Student: The target is a cupin from Acidobacteriota: MQNIEFIGTLELGGEISAVENKNARQLFNGVRRQIMEVTLSGEAVLPKHKAAEPITVLCLAGKGVFLAGEELQEEQILETGTLITLEANVPHEVIAKPGLRILVTKFKQDQS

The starting nanobody, numbered sequentially like the target, is: EVQLVESGGGLVQAGGSLRLSCVASGITLSNNFIAWYRQPPGNERDWVATIDGDSTAYADSVKGRFTVSRDNAKNTLYLQMNSLEPEDTATYYCWDFQGMIWGQGTLVTVSS

This is the structural model for those sequences.
Amino acid sequence: MQNIEFIGTLELGGEISAVENKNARQLFNGVRRQIMEVTLSGEAVLPKHKAAEPITVLCLAGKGVFLAGEELQEEQILETGTLITLEANVPHEVIAKPGLRILVTKFKQDQS
Amino acid sequence: EVQLVESGGGLVQAGGSLRLSCVASGITLSNNFIAWYRQPPGNERDWVATIDGDSTAYADSVKGRFTVSRDNAKNTLYLQMNSLEPEDTATYYCWDFQGMIWGQGTLVTVSS
Repeated sequence: MQNIEFIGTLELGGEISAVENKNARQLFNGVRRQIMEVTLSGEAVLPKHKAAEPITVLCLAGKGVFLAGEELQEEQILETGTLITLEANVPHEVIAKPGLRILVTKFKQDQS
Repeated sequence: EVQLVESGGGLVQAGGSLRLSCVASGITLSNNFIAWYRQPPGNERDWVATIDGDSTAYADSVKGRFTVSRDNAKNTLYLQMNSLEPEDTATYYCWDFQGMIWGQGTLVTVSS
């Protein structure tokens, strides 16, 4: 039984290229948590949505804005090192200004 | 090459039902955060529903009437729309978070 899973060493800081395509890659998906690395460039938008699970967001590089609430009325600037948490079922949107890379951890509950 | 193709739209009378499909190629939907959005004529694209693993979430305006589901064997996302109303008239798009791509959309028209 292996208790530690090495996910990798994440790059912190640096410039986000304007020509990089937006992407989201899954770094880990387990019973209790999922970890995603999201890169947005060229002022890309992760469009408004909500999920049933709470999340944390850590900005690894670049700058952007995290919007939250039914009317996206709450605003948090994201820059390298910014860490936020969001409760389950809260609508949110992420806007690159002009590019950012974030680490999103989603916290799951056992289904019973 | 990644593609999402929506289908199942059409004209339906108020109170009726439609089932939309979103078929993916070049990407696997089974582990992904996938969403339905809609764009009413002359308006911005609005979020409708999300499926992410076993979790689902819905916009308040469709909750109880729309159901999102997934058939992993067919790599297909579905949106079952019941009790349709004229304000549900829109072009419906599926969106894949990991690939960050949109389909071309399928038009739903609900007549009074």

Tutor: Every structure here, and every judgement that binding rises, falls or holds, is computed rather than measured.

Student: The binder's T56 in CDR2 grazes target A52, and its Q98 in CDR3 makes a backbone hydrogen bond with target A24. What's the verdict on T56→I + Q98→W?

Tutor: Favourable: predicted binding improves, so both changes stay. W98 lies against target A24, M36 and V38, while I56 still only grazes A52. Covering that hydrophobic patch probably helps, though the changes aren't separated.

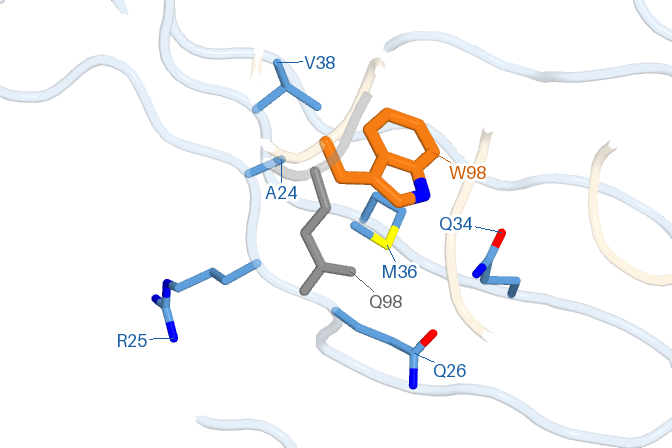
Q98→W beside target A24, M36 and V38, with the old side chain gray, the new one orange and target residues blue. Each close-up shows one of several predicted models, with close polar atoms joined by dashes; some don't hold up in repeat predictions, and the text doesn't count them.

Student: Binder F33 in CDR1 rests on target H49, and G99 in CDR3 has no steady contact. What does F33→Q + G99→S do to affinity?

Tutor: Raises it, in the prediction, and both are kept. Q33 only brushes target H49 and K106, S99 brushes K22, and W98 slips off A24 and V38. These contacts don't explain the gain.

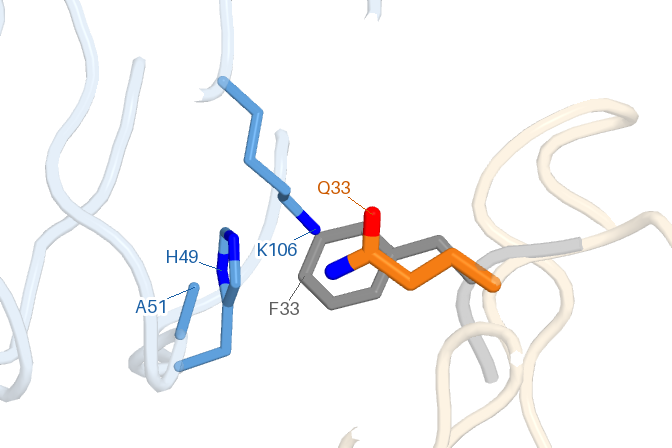
F33→Q with target H49, A51 and K106.

Student: Binder Q33 brushes target H49 and K106, while F97 in CDR3 sits against L46 and H49. Is Q33→L + F97→Y likely to hurt?

Tutor: Yes, predicted binding falls sharply. L33 leans on H49, and Y97 hydrogen-bonds to the target's P47 backbone but leaves L46. Losing that hydrophobic contact may cost more than the bond returns, though either change could be responsible.

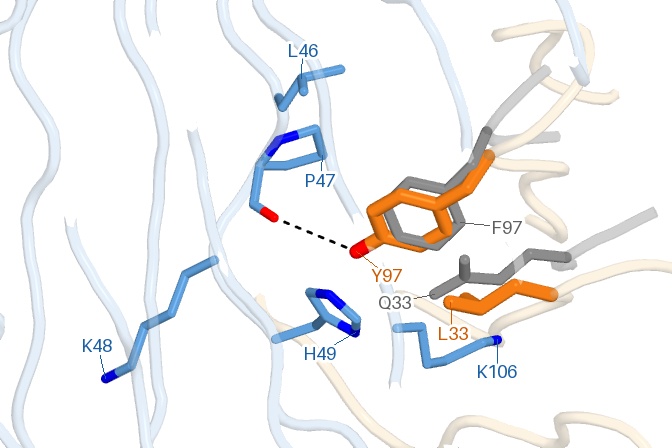
Q33→L + F97→Y with target L46, P47, H49 and K106.

Student: Binder S55 in CDR2 hydrogen-bonds to target E53, and S99 skims K22. Is binding preserved with S55→Y + S99→A?

Tutor: No, it's predicted to drop. Y55 reaches target A51 and A52 and bonds to N89, while A99 still skims K22. The new contacts may not repay the lost bond to E53.

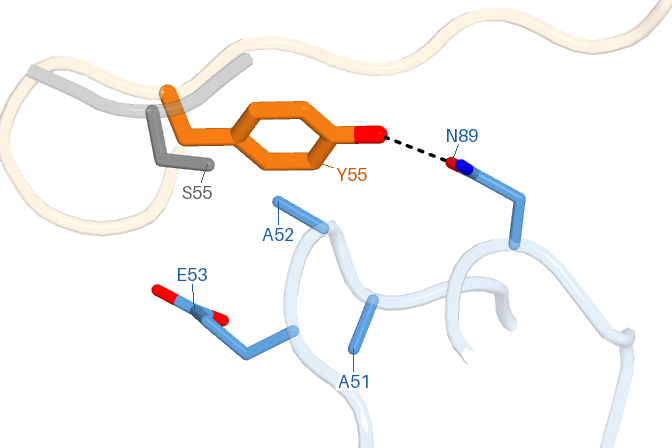
S55→Y with target A51, A52, E53 and N89.

Student: Binder T50 in CDR2 lightly touches target H49 and K50, and M100 in CDR3 nestles against K22, N23 and L40. After T50→E + M100→W, how well does it bind?

Tutor: Far less well, by prediction. E50 forms no salt bridge with target K50. W100 trades N23 for L46, binder F97 leaves H49, and W98 loses its backbone bond. The bulky ring may push CDR3 out of place.

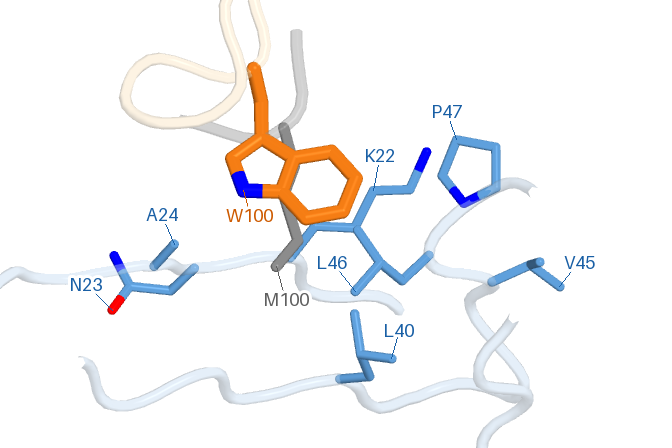
M100→W with target K22, N23, L40 and L46.

Student: Binder A57 in CDR2 just reaches target K50 and A52. Does A57→I make it bind better?

Tutor: No, predicted binding stays about the same, so alanine remains. I57 fits against target K50, A51 and A52, but binder S55 loses its bond to E53, perhaps cancelling the gain.

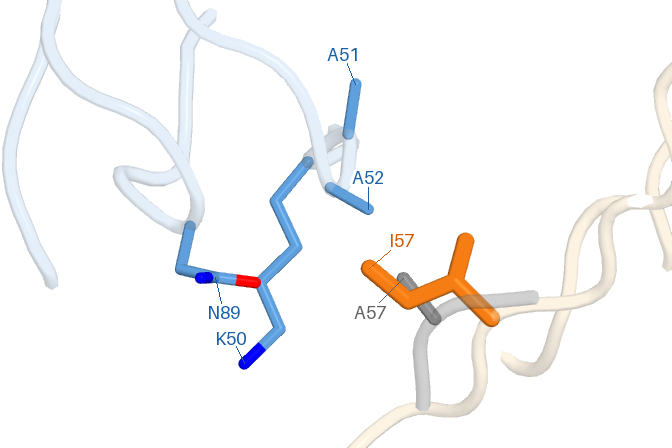
A57→I with target K50, A51 and A52.

Student: In CDR2, binder D52 forms a salt bridge with target K106, and Y58 grazes K50. What's the verdict on D52→P + Y58→V?

Tutor: Unfavourable, with weaker predicted binding. P52 has no steady contact, and V58 still grazes K50. Losing the charge pair is a plausible cause, even though binder D54 gains one with target K108.

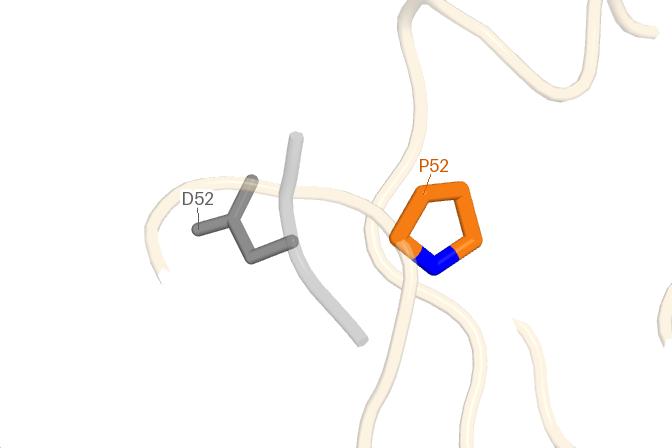
D52→P, with the old binder laid onto the new pose and no target residue close enough to draw.

Student: Binder S55 bonds to target E53, while W98 bonds to A24's backbone and covers M36. What does S55→F + W98→I do to affinity?

Tutor: Reduces it greatly, in the model. F55 meets target A52 and N89, and I98 keeps M36, but both hydrogen bonds go, as does a salt bridge from binder D60 to target K50. Those losses may add up.

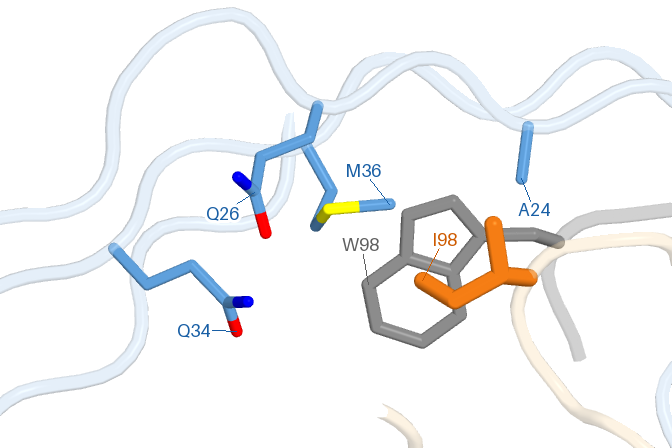
W98→I with target A24, Q26, Q34 and M36.

Student: Binder T50 skims target H49 and K50, and F97 lies on L46 and H49. Is T50→V + F97→Y likely to hurt?

Tutor: Yes, the prediction is far worse. No reliable bound arrangement emerges, so contacts can't tell us why.

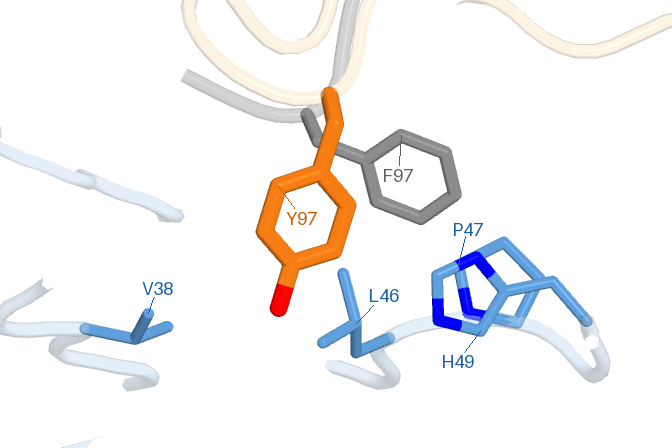
F97→Y with target V38, L46, P47 and H49.

Student: Binder A57 still only grazes target K50 and A52. Is binding preserved with A57→V?

Tutor: Preserved and improved, by prediction, so V57 joins the best design so far. It contacts target K50, A51 and A52, and binder S55 keeps its bond. A compact hydrophobic branch seems to fill space that alanine leaves open.

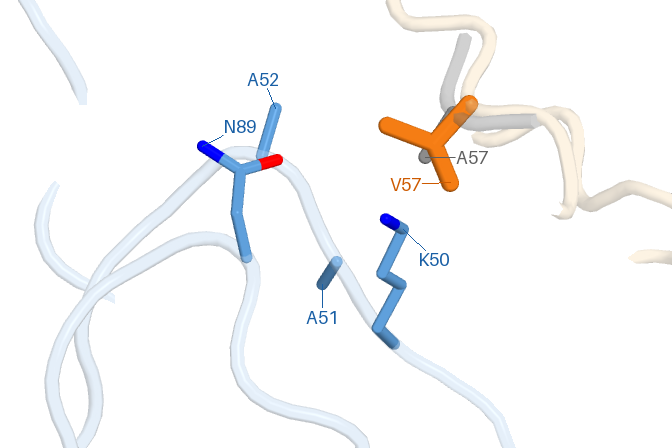
A57→V with target K50, A51 and A52.

Student: Binder F97 spans target L46 and H49. After F97→L, how well does it bind?

Tutor: Much less well, the model predicts. L97 keeps L46 but loses H49, and binder D60 loses its salt bridge. Being hydrophobic seems insufficient here, and a flat ring probably suits the histidine better.

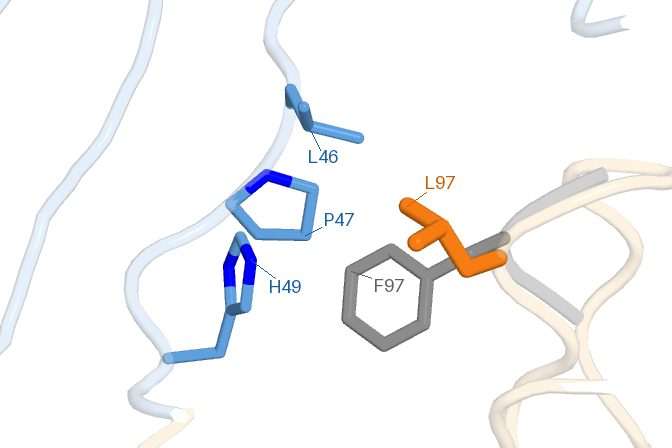
F97→L with target L46, P47 and H49.

Student: Binder F97 covers target L46 and H49, and M100 covers K22, N23 and L40. Does F97→G + M100→S make it bind better?

Tutor: No, it's predicted to bind far worse. G97 has no steady contact, and S100 reaches only K22, with a hydrogen bond. Shrinking both probably strips away too much hydrophobic packing.

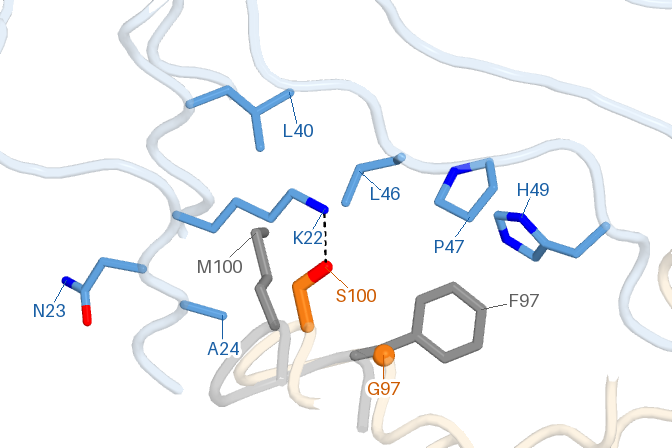
F97→G + M100→S with target K22, N23, L40, L46 and H49.

Student: With those same binder residues and contacts, what's the verdict on F97→Y + M100→L?

Tutor: Very unfavourable, with much weaker predicted binding. Y97 hydrogen-bonds to target H49 but leaves L46, and L100 keeps K22 and N23 but misses L40. Uncovering both target leucines is a likely cost.

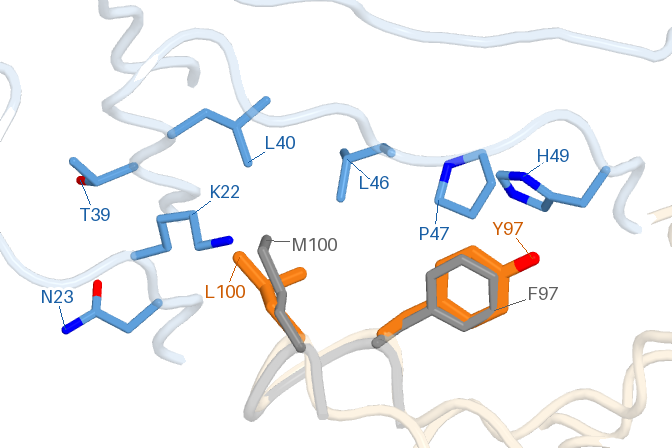
F97→Y + M100→L with target K22, N23, L40, L46 and H49.

Student: Binder V57 rests on target K50, A51 and A52, and S99 brushes K22. What does V57→I + S99→K do to affinity?

Tutor: Leaves it about where it was, in the model, so neither is kept. I57 touches the same residues, and K99 only brushes K22. Isoleucine comes out near both alanine and valine, so any edge valine has over it is uncertain.

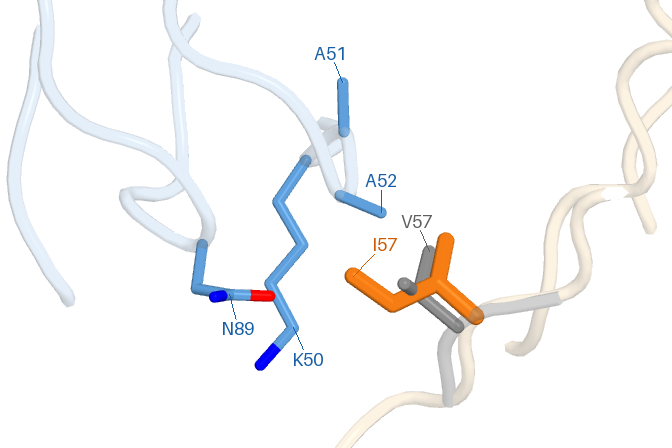
V57→I with target K50, A51 and A52.

Student: In CDR2, neither binder G53 nor I56 now touches the target steadily. Is G53→P + I56→T likely to hurt?

Tutor: No, it's predicted to help, and both carry forward. Neither new residue makes steady contact, but binder D54 gains a salt bridge with target K106, although it and binder D52 now sit near the like-charged target E53. Proline may stiffen the loop in a useful shape, though the return to threonine could also contribute.

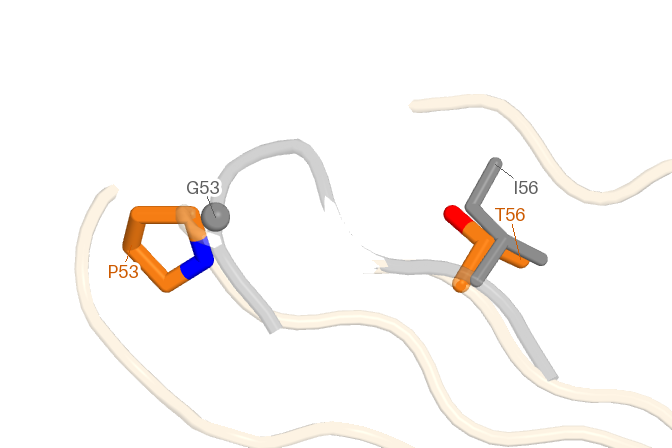
G53→P + I56→T, with no target residue close enough to draw.

Student: Binder F97 still lies against target L46 and H49. Is binding preserved with F97→Y alone?

Tutor: No, predicted binding is reduced. Y97 touches the same two residues, so the contacts don't explain it. Perhaps the added hydroxyl is awkward to accommodate here, which would fit the earlier tyrosine trials too.

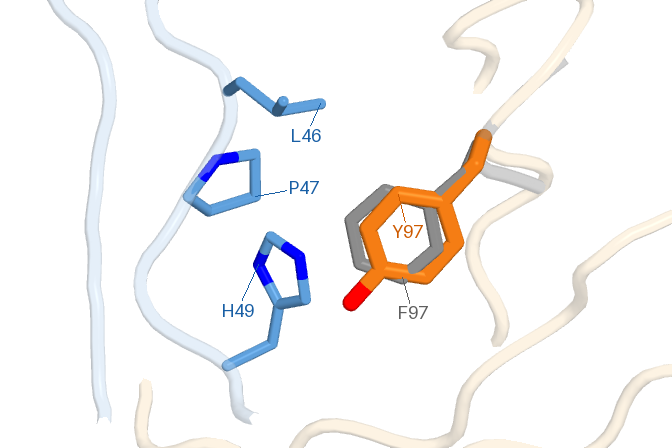
F97→Y with target L46, P47 and H49.

Student: Binder V57 meets target K50, A51 and A52, and F97 meets L46 and H49. After V57→Y + F97→S, how well does it bind?

Tutor: Far less well, by prediction, with no trustworthy pose to inspect. Serine removes a ring that seems important and tyrosine may crowd position 57, but their effects can't be separated.

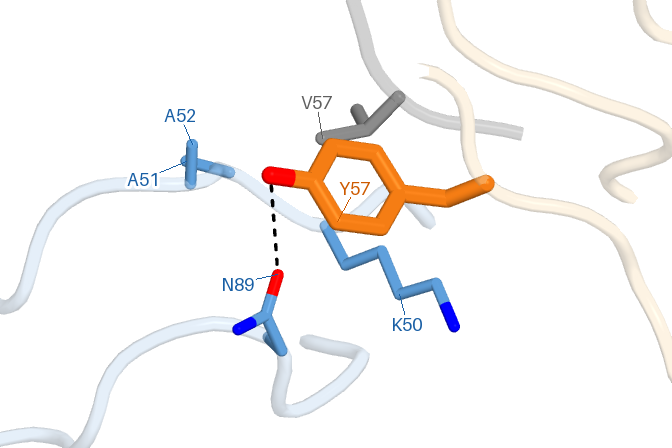
V57→Y with target K50, A51, A52 and N89.

Student: Binder M100 stretches across target K22, N23 and L40. Does M100→N make it bind better?

Tutor: No, predicted binding is far worse. N100 holds only K22, binder F97 leaves target H49, and binder Y37 loses its bond to the target's P47 backbone. Methionine's long, flexible, nonpolar chain probably helps seat the surrounding interface.

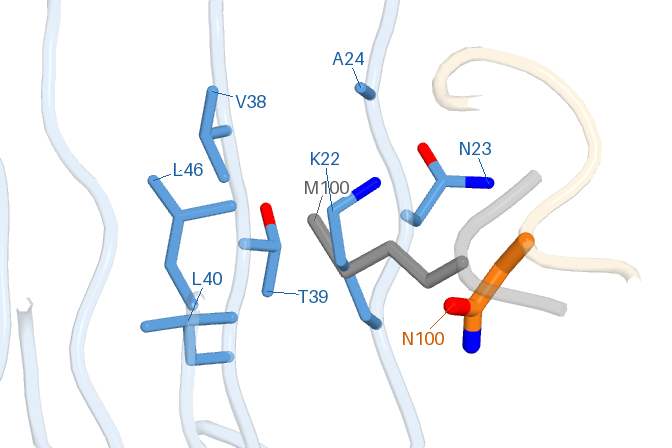
M100→N with target K22, N23 and L40.

Student: Binder S55 bonds to target E53, and W95 in CDR3 rests on P47. What's the verdict on S55→N + W95→K?

Tutor: Strongly unfavourable for predicted binding. N55 keeps the E53 bond and K95 still touches P47, but its positive charge sits near target K22. Binder W98 also loses its backbone bond, and D54 its bridge to K106. Replacing a ring with a repelled charge is the likelier culprit.

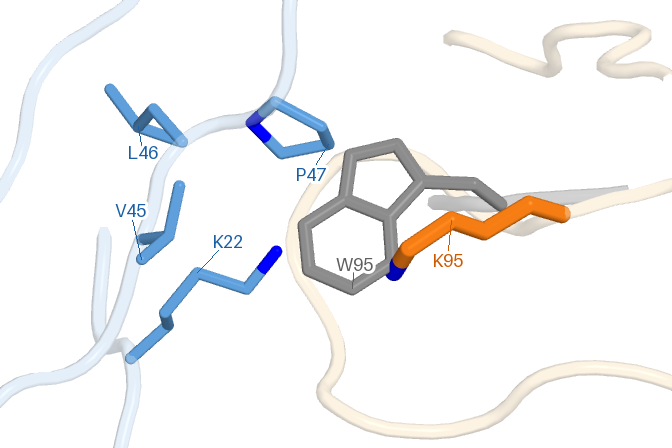
W95→K with target K22, V45, L46 and P47.

Student: Which design comes out best overall?

Tutor: The one carrying F33→Q + G53→P + A57→V + Q98→W + G99→S, with position 56 back to threonine. Its modelled interface is confident, and it's predicted to bind far better than the start: EVQLVESGGGLVQAGGSLRLSCVASGITLSNNQIAWYRQPPGNERDWVATIDPDSTVYADSVKGRFTVSRDNAKNTLYLQMNSLEPEDTATYYCWDFWSMIWGQGTLVTVSS

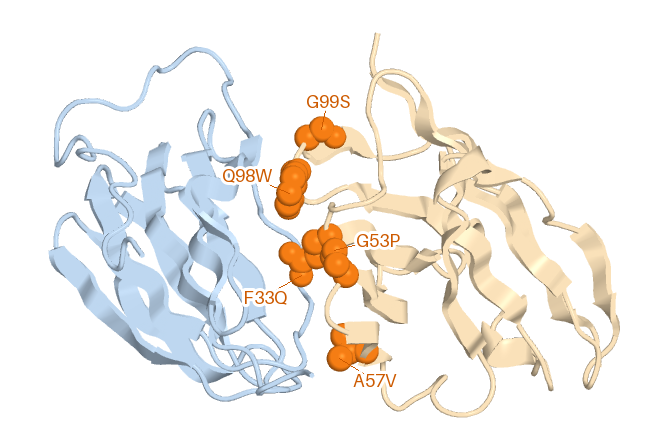
The final complex, target pale blue and binder pale orange, with side chains that differ from the start as orange spheres.

Student: So what does this target want from a binder?

Tutor: The predictions favour hydrophobic packing from CDR3: phenylalanine at 97 across target L46 and H49, methionine at 100 against K22, N23 and L40, and tryptophans at 95 on P47 and at 98 on Q26 and M36. The evidence is firmest for 97 and 100, where single changes isolate the effect. The binder's framework residues Y37, W47 and W102, never varied, hold the target loop from P47 to K50.

In CDR2 they favour valine at 57 against target K50, A51 and A52, with isoleucine tolerated. The best design also has serine at 55 bonding to target E53, aspartates at 52 and 54 facing target K106, with D54 also reaching K108, and a proline at 53 that may shape the loop.

They argue against replacing F97, even with tyrosine, and against shortening or enlarging M100. On evidence from paired changes, they also disfavour rings at 55, losing the acid at 52, and a positive charge at 95 near target K22.